Client: The target is a HEPN domain-containing protein from Mycobacteroides: MLDKGYLGRVTGGAADGRYRVAEARQRIDSAEKLLKTDPVGAFEMAYGGVRQAVTALLLQQGLRPKSEGGHIAIVEAARAQFGDRFDFFNAMRRTRNRLEYPDAAGDLTVEGSDAAAAIAYAKQTVTAVDKLIPNLGMWQ

The starting nanobody is: EVQLVESGGGLVQAGESLRLSCAASGSLSYILQMGWYRQPPGKQREGVAAIRSSGRIKYAESVKGRFAISKANAKNTVYLQMNSLRPEDTAVYYCKVVDFDGNYWGQGTQVTVSS

Here is the predicted structure of the unmutated complex.
């Protein structure tokens, strides 16, 4: 990702990382509230939460998305740096895109159990990122 | 790479039964649905049966009561039990897997029902 110009280096990302973890938790809370009435909406909120958490992790590592292609760049950077743990994140991105731009066959949908699986992954991801983001002002 | 391998097709007499299997292998993330489609000679591909991750099942009207879909989650395998076969069931049968990563199709297995 750095070699392709999708990411830039930044400094001082720890406090922004804490804010983004809080945003991710809020999105996951919203996803849970939607689960029974709007599973597609719940899935999309869960995806948004994962994306915020992964962005926080990248900022902690001194990286940020530069411009267009932000969704795919974030996913690929996370996978490249942190391994197969984020393969599911890319799968969620692909599903989100297919939900927004369904083909003519139109057979893709997300039901309650599918959205619940996405929410569970989102919670695990936020928890993992939260453990990796240092407390405010503890380290230089 | 995801691969779907169908088996169990063949030539049978009207009234007989066949069981199709489809095993999915490779890098799947979360299977949303597994199912069977068929393409009769000279016709467009049509849906036959599908089973959701939840266990919810759908059948085409022409096969209800004769065909039964099931799955083995531990093996990423879907089955189609086809009973009381008729000549109009003659087709190439295709397995389809809908995963979070994308849609995947098998290469197809021929089912021919004579008489």
């Amino acid at each position: 990702m750095l070699d392709k110009g999708y990411l830039g280096r930044v400094t001082g990302g720890a406090a922004d990382g804490r804010y983004r973890v809080a945003e991710a938790r809020q999105r996951i809370d919203s996803a849970e509230k939607l689960l029974k009435t709007d599973p597609v909406g719940a899935f999309e909120m869960a995806y948004g939460g994962v994306r915020q958490a992964v962005t926080a992790l990248l900022l902690q590592q001194g990286l940020r998305p530069k411009s267009e292609g932000g969704h795919i760049a974030i996913v690929e950077a996370a996978r490249a740096q942190f391994g197969d743990r984020f393969d599911f994140f890319n799968a969620m991105r692909r599903t989100r895109n297919r939900l927004e731009y369904p083909d003519a066959a139109g057979d893709l949908t997300v039901e309650g159990s599918d959205a619940a699986a996405a929410i569970a992954y989102a919670k695990q991801t936020v928890t993992a990122v939260d453990k990796l983001i240092p407390n405010l002002g503890m380290w230089q | 790479e995801v691969q779907l391998v169908e088996s169990g097709g063949g030539l049978v007499q009207a009234g007989e039964s066949l069981r199709l299997s489809c095993a999915a292998s490779g890098s799947l993330s979360y299977i949303l649905q597994m199912g069977w489609y068929r393409q009769p000679p000279g016709k467009q591909r049509e849906g036959v049966a599908a089973i959701r991750s939840s266990g919810r099942i759908k059948y085409a009207e022409s096969v209800k009561g004769r065909f039964a879909i099931s799955k083995a989650n531990a093996k990423n395998t879907v089955y189609l039990q086809m009973n009381s076969l008729r000549p109009e069931d003659t087709a190439v049968y295709y397995c389809k897997v809908v995963d979070f990563d994308g849609n995947y199709w098998g290469q197809g297995t021929q089912v021919t029902v004579s008489s």

Consultant: Every structure and binding outcome here is computed rather than measured.

Client: Numbering the nanobody sequentially, the first candidate changes Ser54 to Arg in CDR2 and Gly102 to Ser in CDR3. How does it fare?

Consultant: It ranks far worse, with no reliable binding pose. Ser54 hydrogen-bonds to the target's Glu111, while Gly102 only grazes the target's Arg98. Arginine might crowd the binder's Arg52 and Arg56, already paired with Glu111, but either mutation could be responsible.

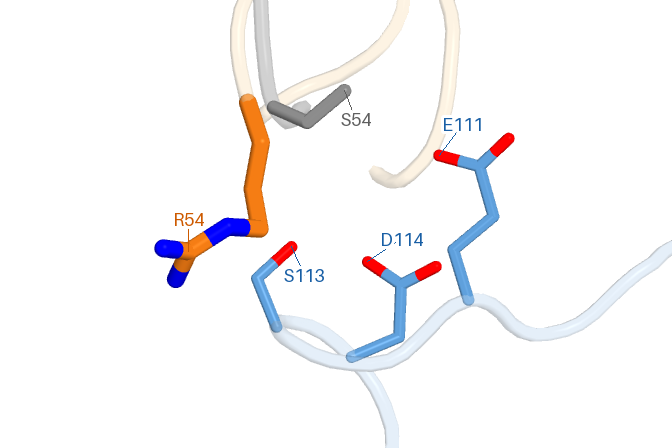
Ser54 to Arg, overlaid on the parent pose near Glu111, Ser113 and Asp114, with the old side chain gray, the new orange and target residues blue. Dashes in these pictures mark polar contacts in a single prediction; some don't hold up in repeat predictions, and the text doesn't count them.

Client: What about Tyr30 to Phe, in CDR1?

Consultant: This is expected to reduce affinity sharply. Tyr30 rests against the target's Phe88, Asp114 and Ala117 and hydrogen-bonds to Asp114. Phenylalanine lacks only the hydroxyl, yet the model cannot place the binder with confidence, suggesting that this bond matters.

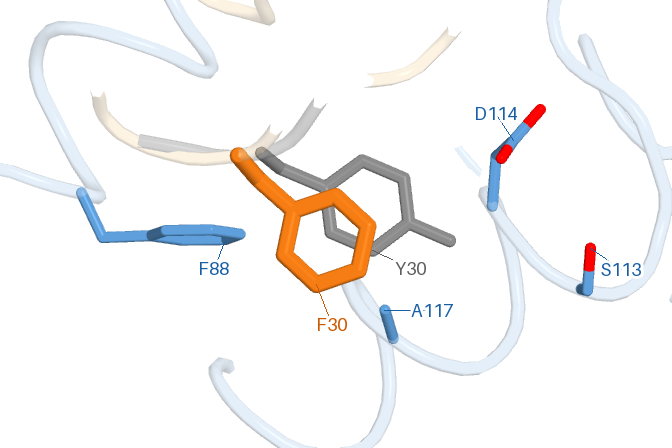
Tyr30 to Phe, overlaid near the target's Phe88, Asp114 and Ala117.

Client: And Tyr30 to Ala?

Consultant: It comes out behind, again without a dependable pose. Alanine gives up both ring and hydroxyl. The contacts don't explain why it suffers less than phenylalanine.

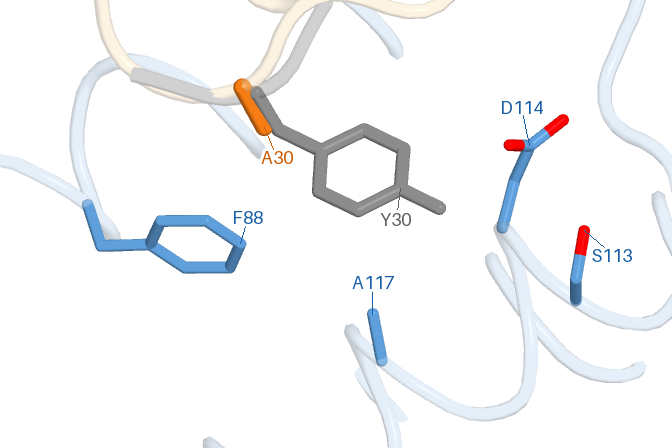
Tyr30 to Ala, overlaid near the target's Phe88, Asp114 and Ala117.

Client: How does Ser29 to Leu in CDR1 do with Phe100 to His in CDR3?

Consultant: The pair ranks much worse, and its placement is uncertain. Ser29 touches the target's Phe88, while Phe100 nestles among the target's Phe43, Phe88, Ala91, Met92 and Thr95. Polar histidine may suit that greasy patch poorly, though leucine could also contribute.

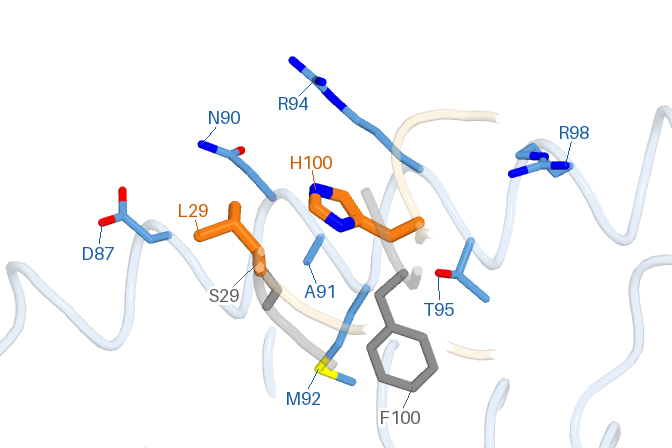
Phe100 to His and Ser29 to Leu, with the target's Asp87, Ala91, Met92 and Thr95.

Client: Suppose we change Leu32 to Ile in CDR1 and Asp99 to Phe in CDR3?

Consultant: Predicted affinity falls, and no convincing pose emerges. Leu32 lies against the target's Asp114, and Asp99 bonds through its backbone to the target's Arg98. Altered branching or a bulky ring could disturb these loops; the effects can't be separated.

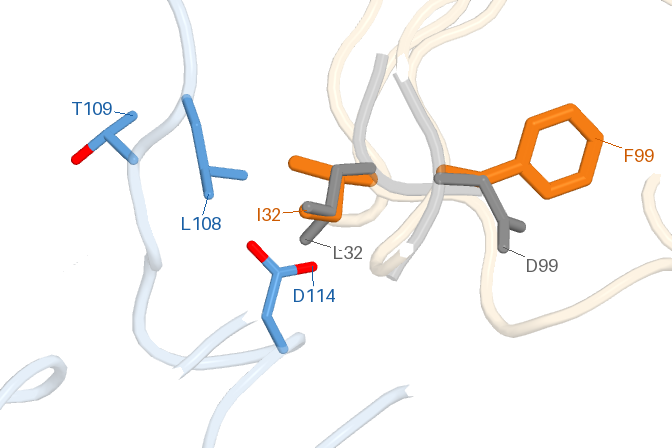
Leu32 to Ile and Asp99 to Phe, with the target's Leu108, Thr109 and Asp114.

Client: What does Tyr30 to Trp do?

Consultant: It falls far behind, with no trustworthy pose. Tryptophan is aromatic and can donate a hydrogen bond, but with different bulk and geometry. Together, these substitutions suggest that the target's Phe88 and Asp114 favor tyrosine's particular arrangement of ring and hydroxyl.

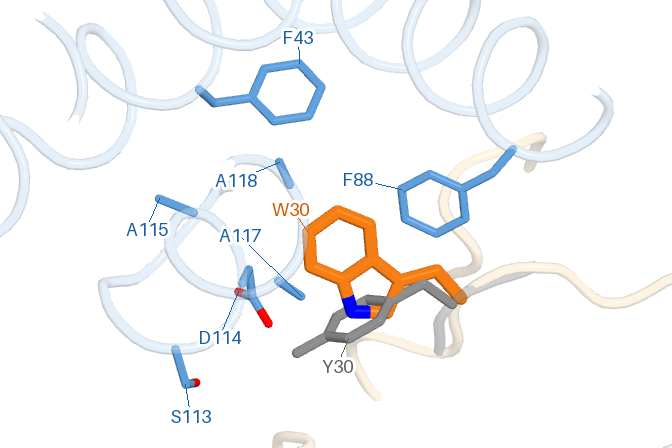
Tyr30 to Trp, overlaid near the target's Phe43, Phe88, Asp114 and Ala117.

Client: And Leu32 to His with Asp101 to Lys, in CDR3?

Consultant: A large loss of affinity is predicted, and the pose is unresolved. Histidine replaces the leucine touching the target's Asp114. Lysine reverses the charge of a residue resting on the target's Ala91, near its Arg94 and Arg98. Repulsion is plausible, but neither mutation is isolated.

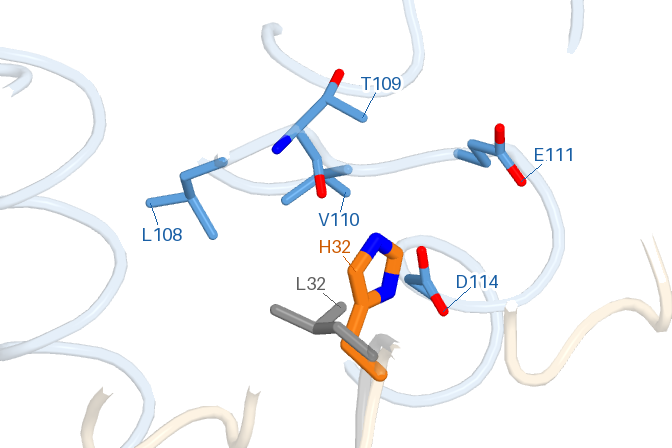
Leu32 to His, overlaid near the target's Val110, Glu111 and Asp114.

Client: What happens with Ser29 to Pro?

Consultant: It ranks better and becomes the parent sequence. Serine touches only the target's Phe88, whereas proline also reaches Asp87 and Ala91. Its compact ring probably fits this helix surface and may stiffen CDR1. The binder's Phe100 loses the target's Met92 but gains contact with Asp114 and a backbone-to-backbone hydrogen bond with Thr95.

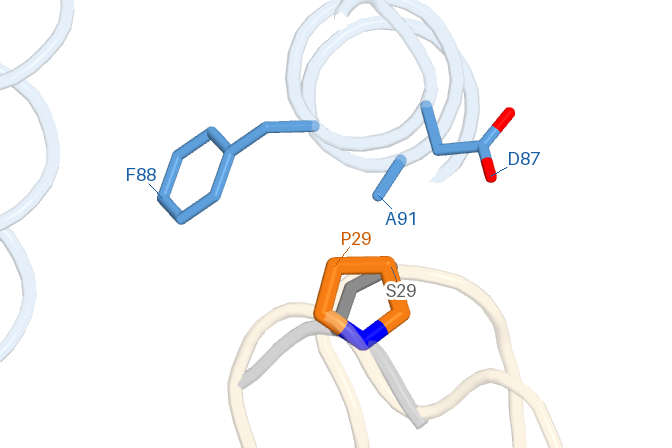
Ser29 to Pro, with the target's Asp87, Phe88 and Ala91.

Client: How about Lys58 to Glu, in CDR2?

Consultant: The ranking is essentially unchanged, so the parent sequence keeps lysine. Neither residue contacts the target consistently, which may be why the charge reversal is tolerated. Elsewhere, the binder's Asp101 slips off the target's Ala91.

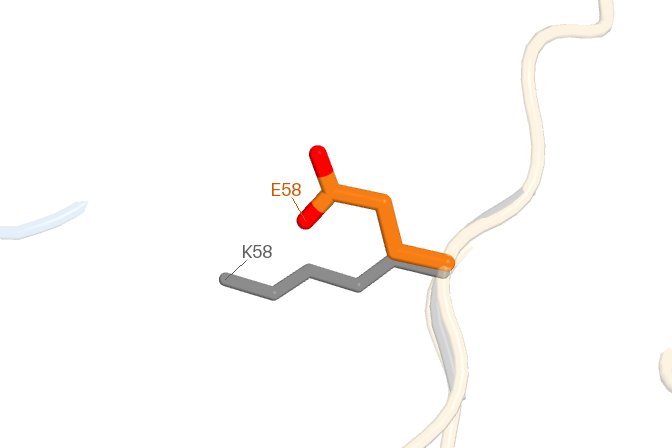
Lys58 to Glu, with no target residue close enough to draw.

Client: And Gln33 to Ala in CDR1 with Asp101 to Ser?

Consultant: This candidate comes out ahead, and both mutations carry forward. Gln33 merely brushes the target's Asp107, and alanine makes no lasting contact. Ser101 keeps the packing against the target's Ala91 and the backbone bond to Arg94, but gives up the salt bridge that Asp101 makes with Arg94 in the parent sequence. The binder's Phe100 also loses its backbone-to-backbone bond with the target's Thr95. These contacts don't account for the gain.

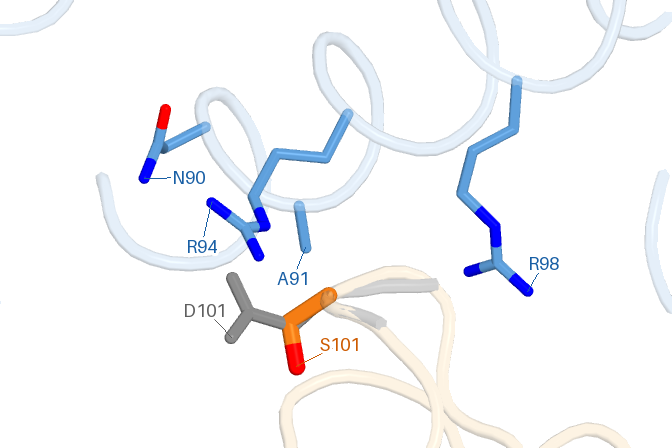
Asp101 to Ser, with the target's Asn90, Ala91, Arg94 and Arg98.

Client: What of Phe100 to Tyr, with Ser101 to Asp?

Consultant: It ranks far worse and lacks a credible pose. Tyrosine pushes a hydroxyl toward the largely nonpolar patch around the target's Phe43 and Phe88. Aspartate at binder position 101 is accommodated in earlier designs, so tyrosine is the likelier cause, though it isn't tested alone.

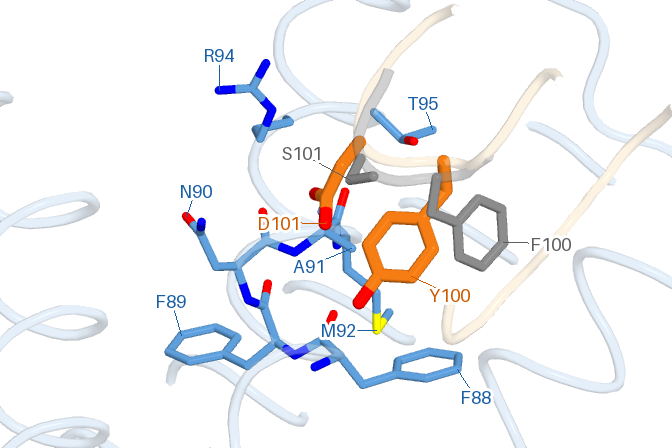
Phe100 to Tyr and Ser101 to Asp, overlaid near the target's Phe88, Ala91, Arg94 and Thr95.

Client: How does Leu32 to Met fare with Asn103 to Asp, in CDR3?

Consultant: The pair is expected to enhance affinity, and both join the parent sequence. Leucine touches the target's Val110 and Asp114; methionine retains only Asp114. Asp103 turns a hydrogen bond with the target's Arg98 into a salt bridge. The binder's Phe100 regains the target's Met92 and the backbone-to-backbone bond with Thr95, while binder Lys96 and Asp99 lose their links to target Asp107 and Arg98, respectively. Charge pairing may help, but neither mutation earns sole credit.

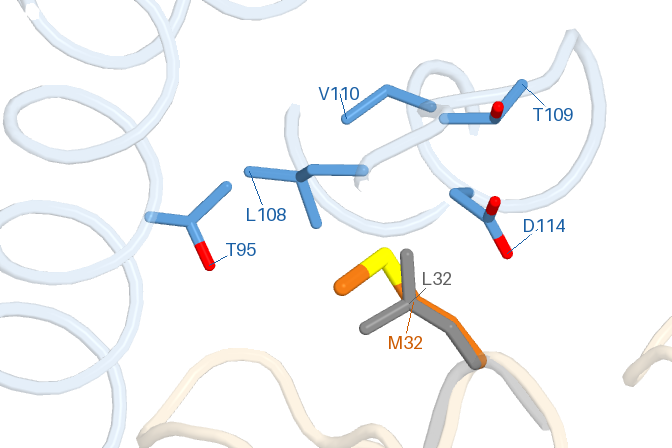
Leu32 to Met, with the target's Leu108, Val110 and Asp114.

Client: And Ser53 to Trp, in CDR2?

Consultant: It drops far behind, leaving the binder's position in doubt. Ser53 hydrogen-bonds to the target's Ser113 and Asp114. Tryptophan removes the small hydroxyl and is probably too large for this polar spot.

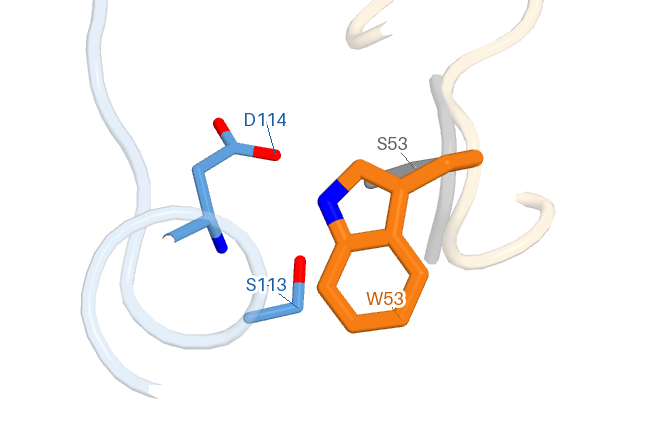
Ser53 to Trp, overlaid near the target's Ser113 and Asp114.

Client: What about Tyr30 to Ser with Ser101 to Tyr?

Consultant: Affinity is expected to fall steeply, and no firm pose is found. Ser30 has a hydroxyl but lacks tyrosine's reach to the target's Asp114 and its ring against Phe88. Tyr101 adds bulk beside the target's Ala91 and Arg94. Either could hurt.

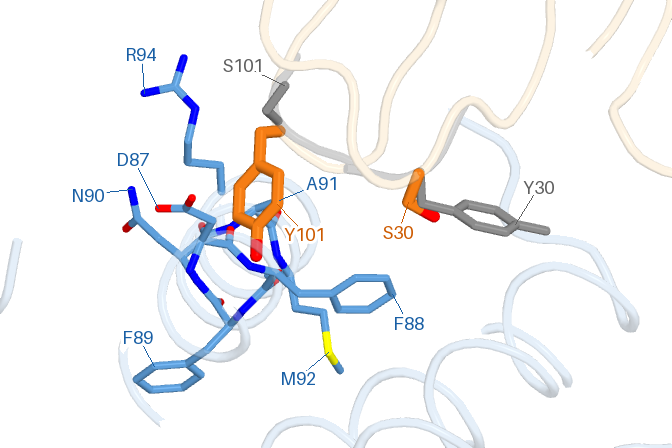
Ser101 to Tyr and Tyr30 to Ser, overlaid near the target's Phe88, Ala91 and Arg94.

Client: And Arg52 to His, in CDR2?

Consultant: That ranks much worse. Arg52 forms salt bridges with the target's Glu111 and Asp114 and bonds to the Thr109 backbone. Histidine still touches Glu111 and hydrogen-bonds to both acids, but loses the bridges and Thr109. New backbone bonds from binder Asp99 and Phe100 to target Arg98 don't compensate, suggesting that arginine's charge and length matter.

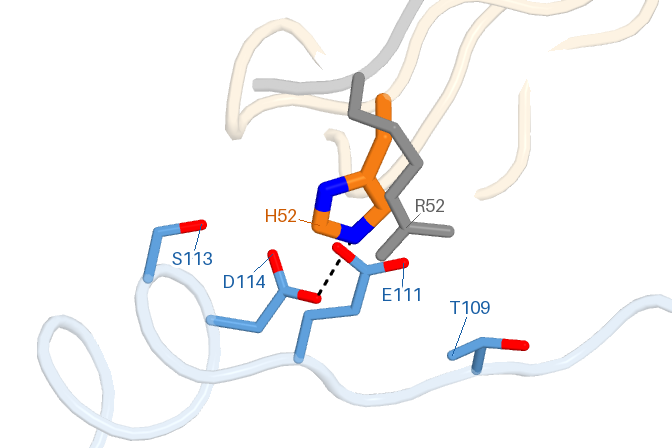
Arg52 to His, with the target's Thr109, Glu111 and Asp114.

Client: How does Pro29 to Val do with Ala33 to Thr?

Consultant: It comes out far behind in the prediction. Valine touches the same target residues as proline, Asp87, Phe88 and Ala91, and threonine, like alanine, makes no persistent contact. However, binder Phe100 loses its backbone-to-backbone bond with target Thr95, and binder Ser101 leaves target Ala91. Loop shape may be involved, but the contacts hardly explain so large a drop.

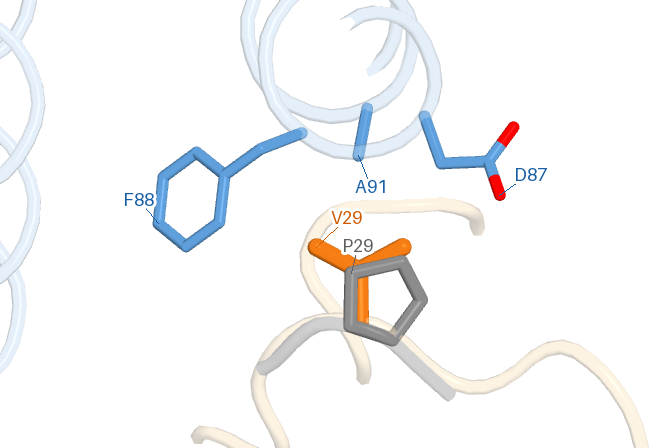
Pro29 to Val, with the target's Asp87, Phe88 and Ala91.

Client: Which design is best overall?

Consultant: The one combining Ser29 to Pro, Leu32 to Met, Gln33 to Ala, Asp101 to Ser and Asn103 to Asp. It ranks far better than the start, with a confidently predicted interface: EVQLVESGGGLVQAGESLRLSCAASGSLPYIMAMGWYRQPPGKQREGVAAIRSSGRIKYAESVKGRFAISKANAKNTVYLQMNSLRPEDTAVYYCKVVDFSGDYWGQGTQVTVSS

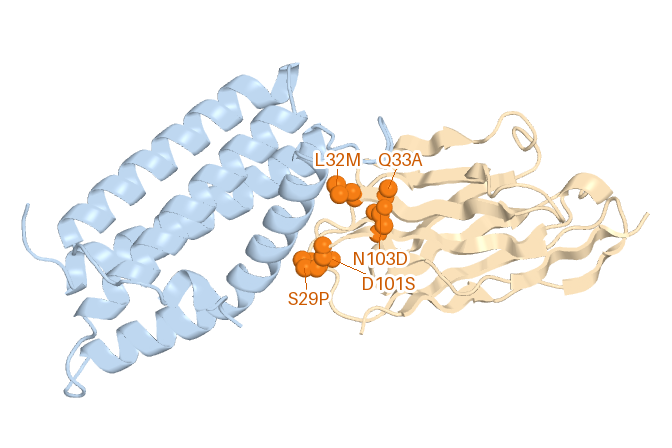
The final complex, with the target pale blue, the binder pale orange and side chains differing from the start as orange spheres.

Client: What does this target want from a binder?

Consultant: The predictions favor nonpolar rings against the patch around the target's Phe88 and Ala91: compact Pro29 and aromatic Phe100, with Tyr30 spanning from Phe88 to Asp114. The target's acidic Glu111 and Asp114 suit positive Arg52, supported by Arg56 and the small hydroxyl of Ser53. Its Arg98 pairs with an acid, Asp103. The binder's Met32, Ala33 and Ser101 are favored only as tested in pairs.

The predictions argue against replacing Tyr30, even with another aromatic, swapping Arg52 for histidine or putting bulk at binder position 53. More tentatively, avoid polar rings at binder position 100 and large or positive side chains at 101.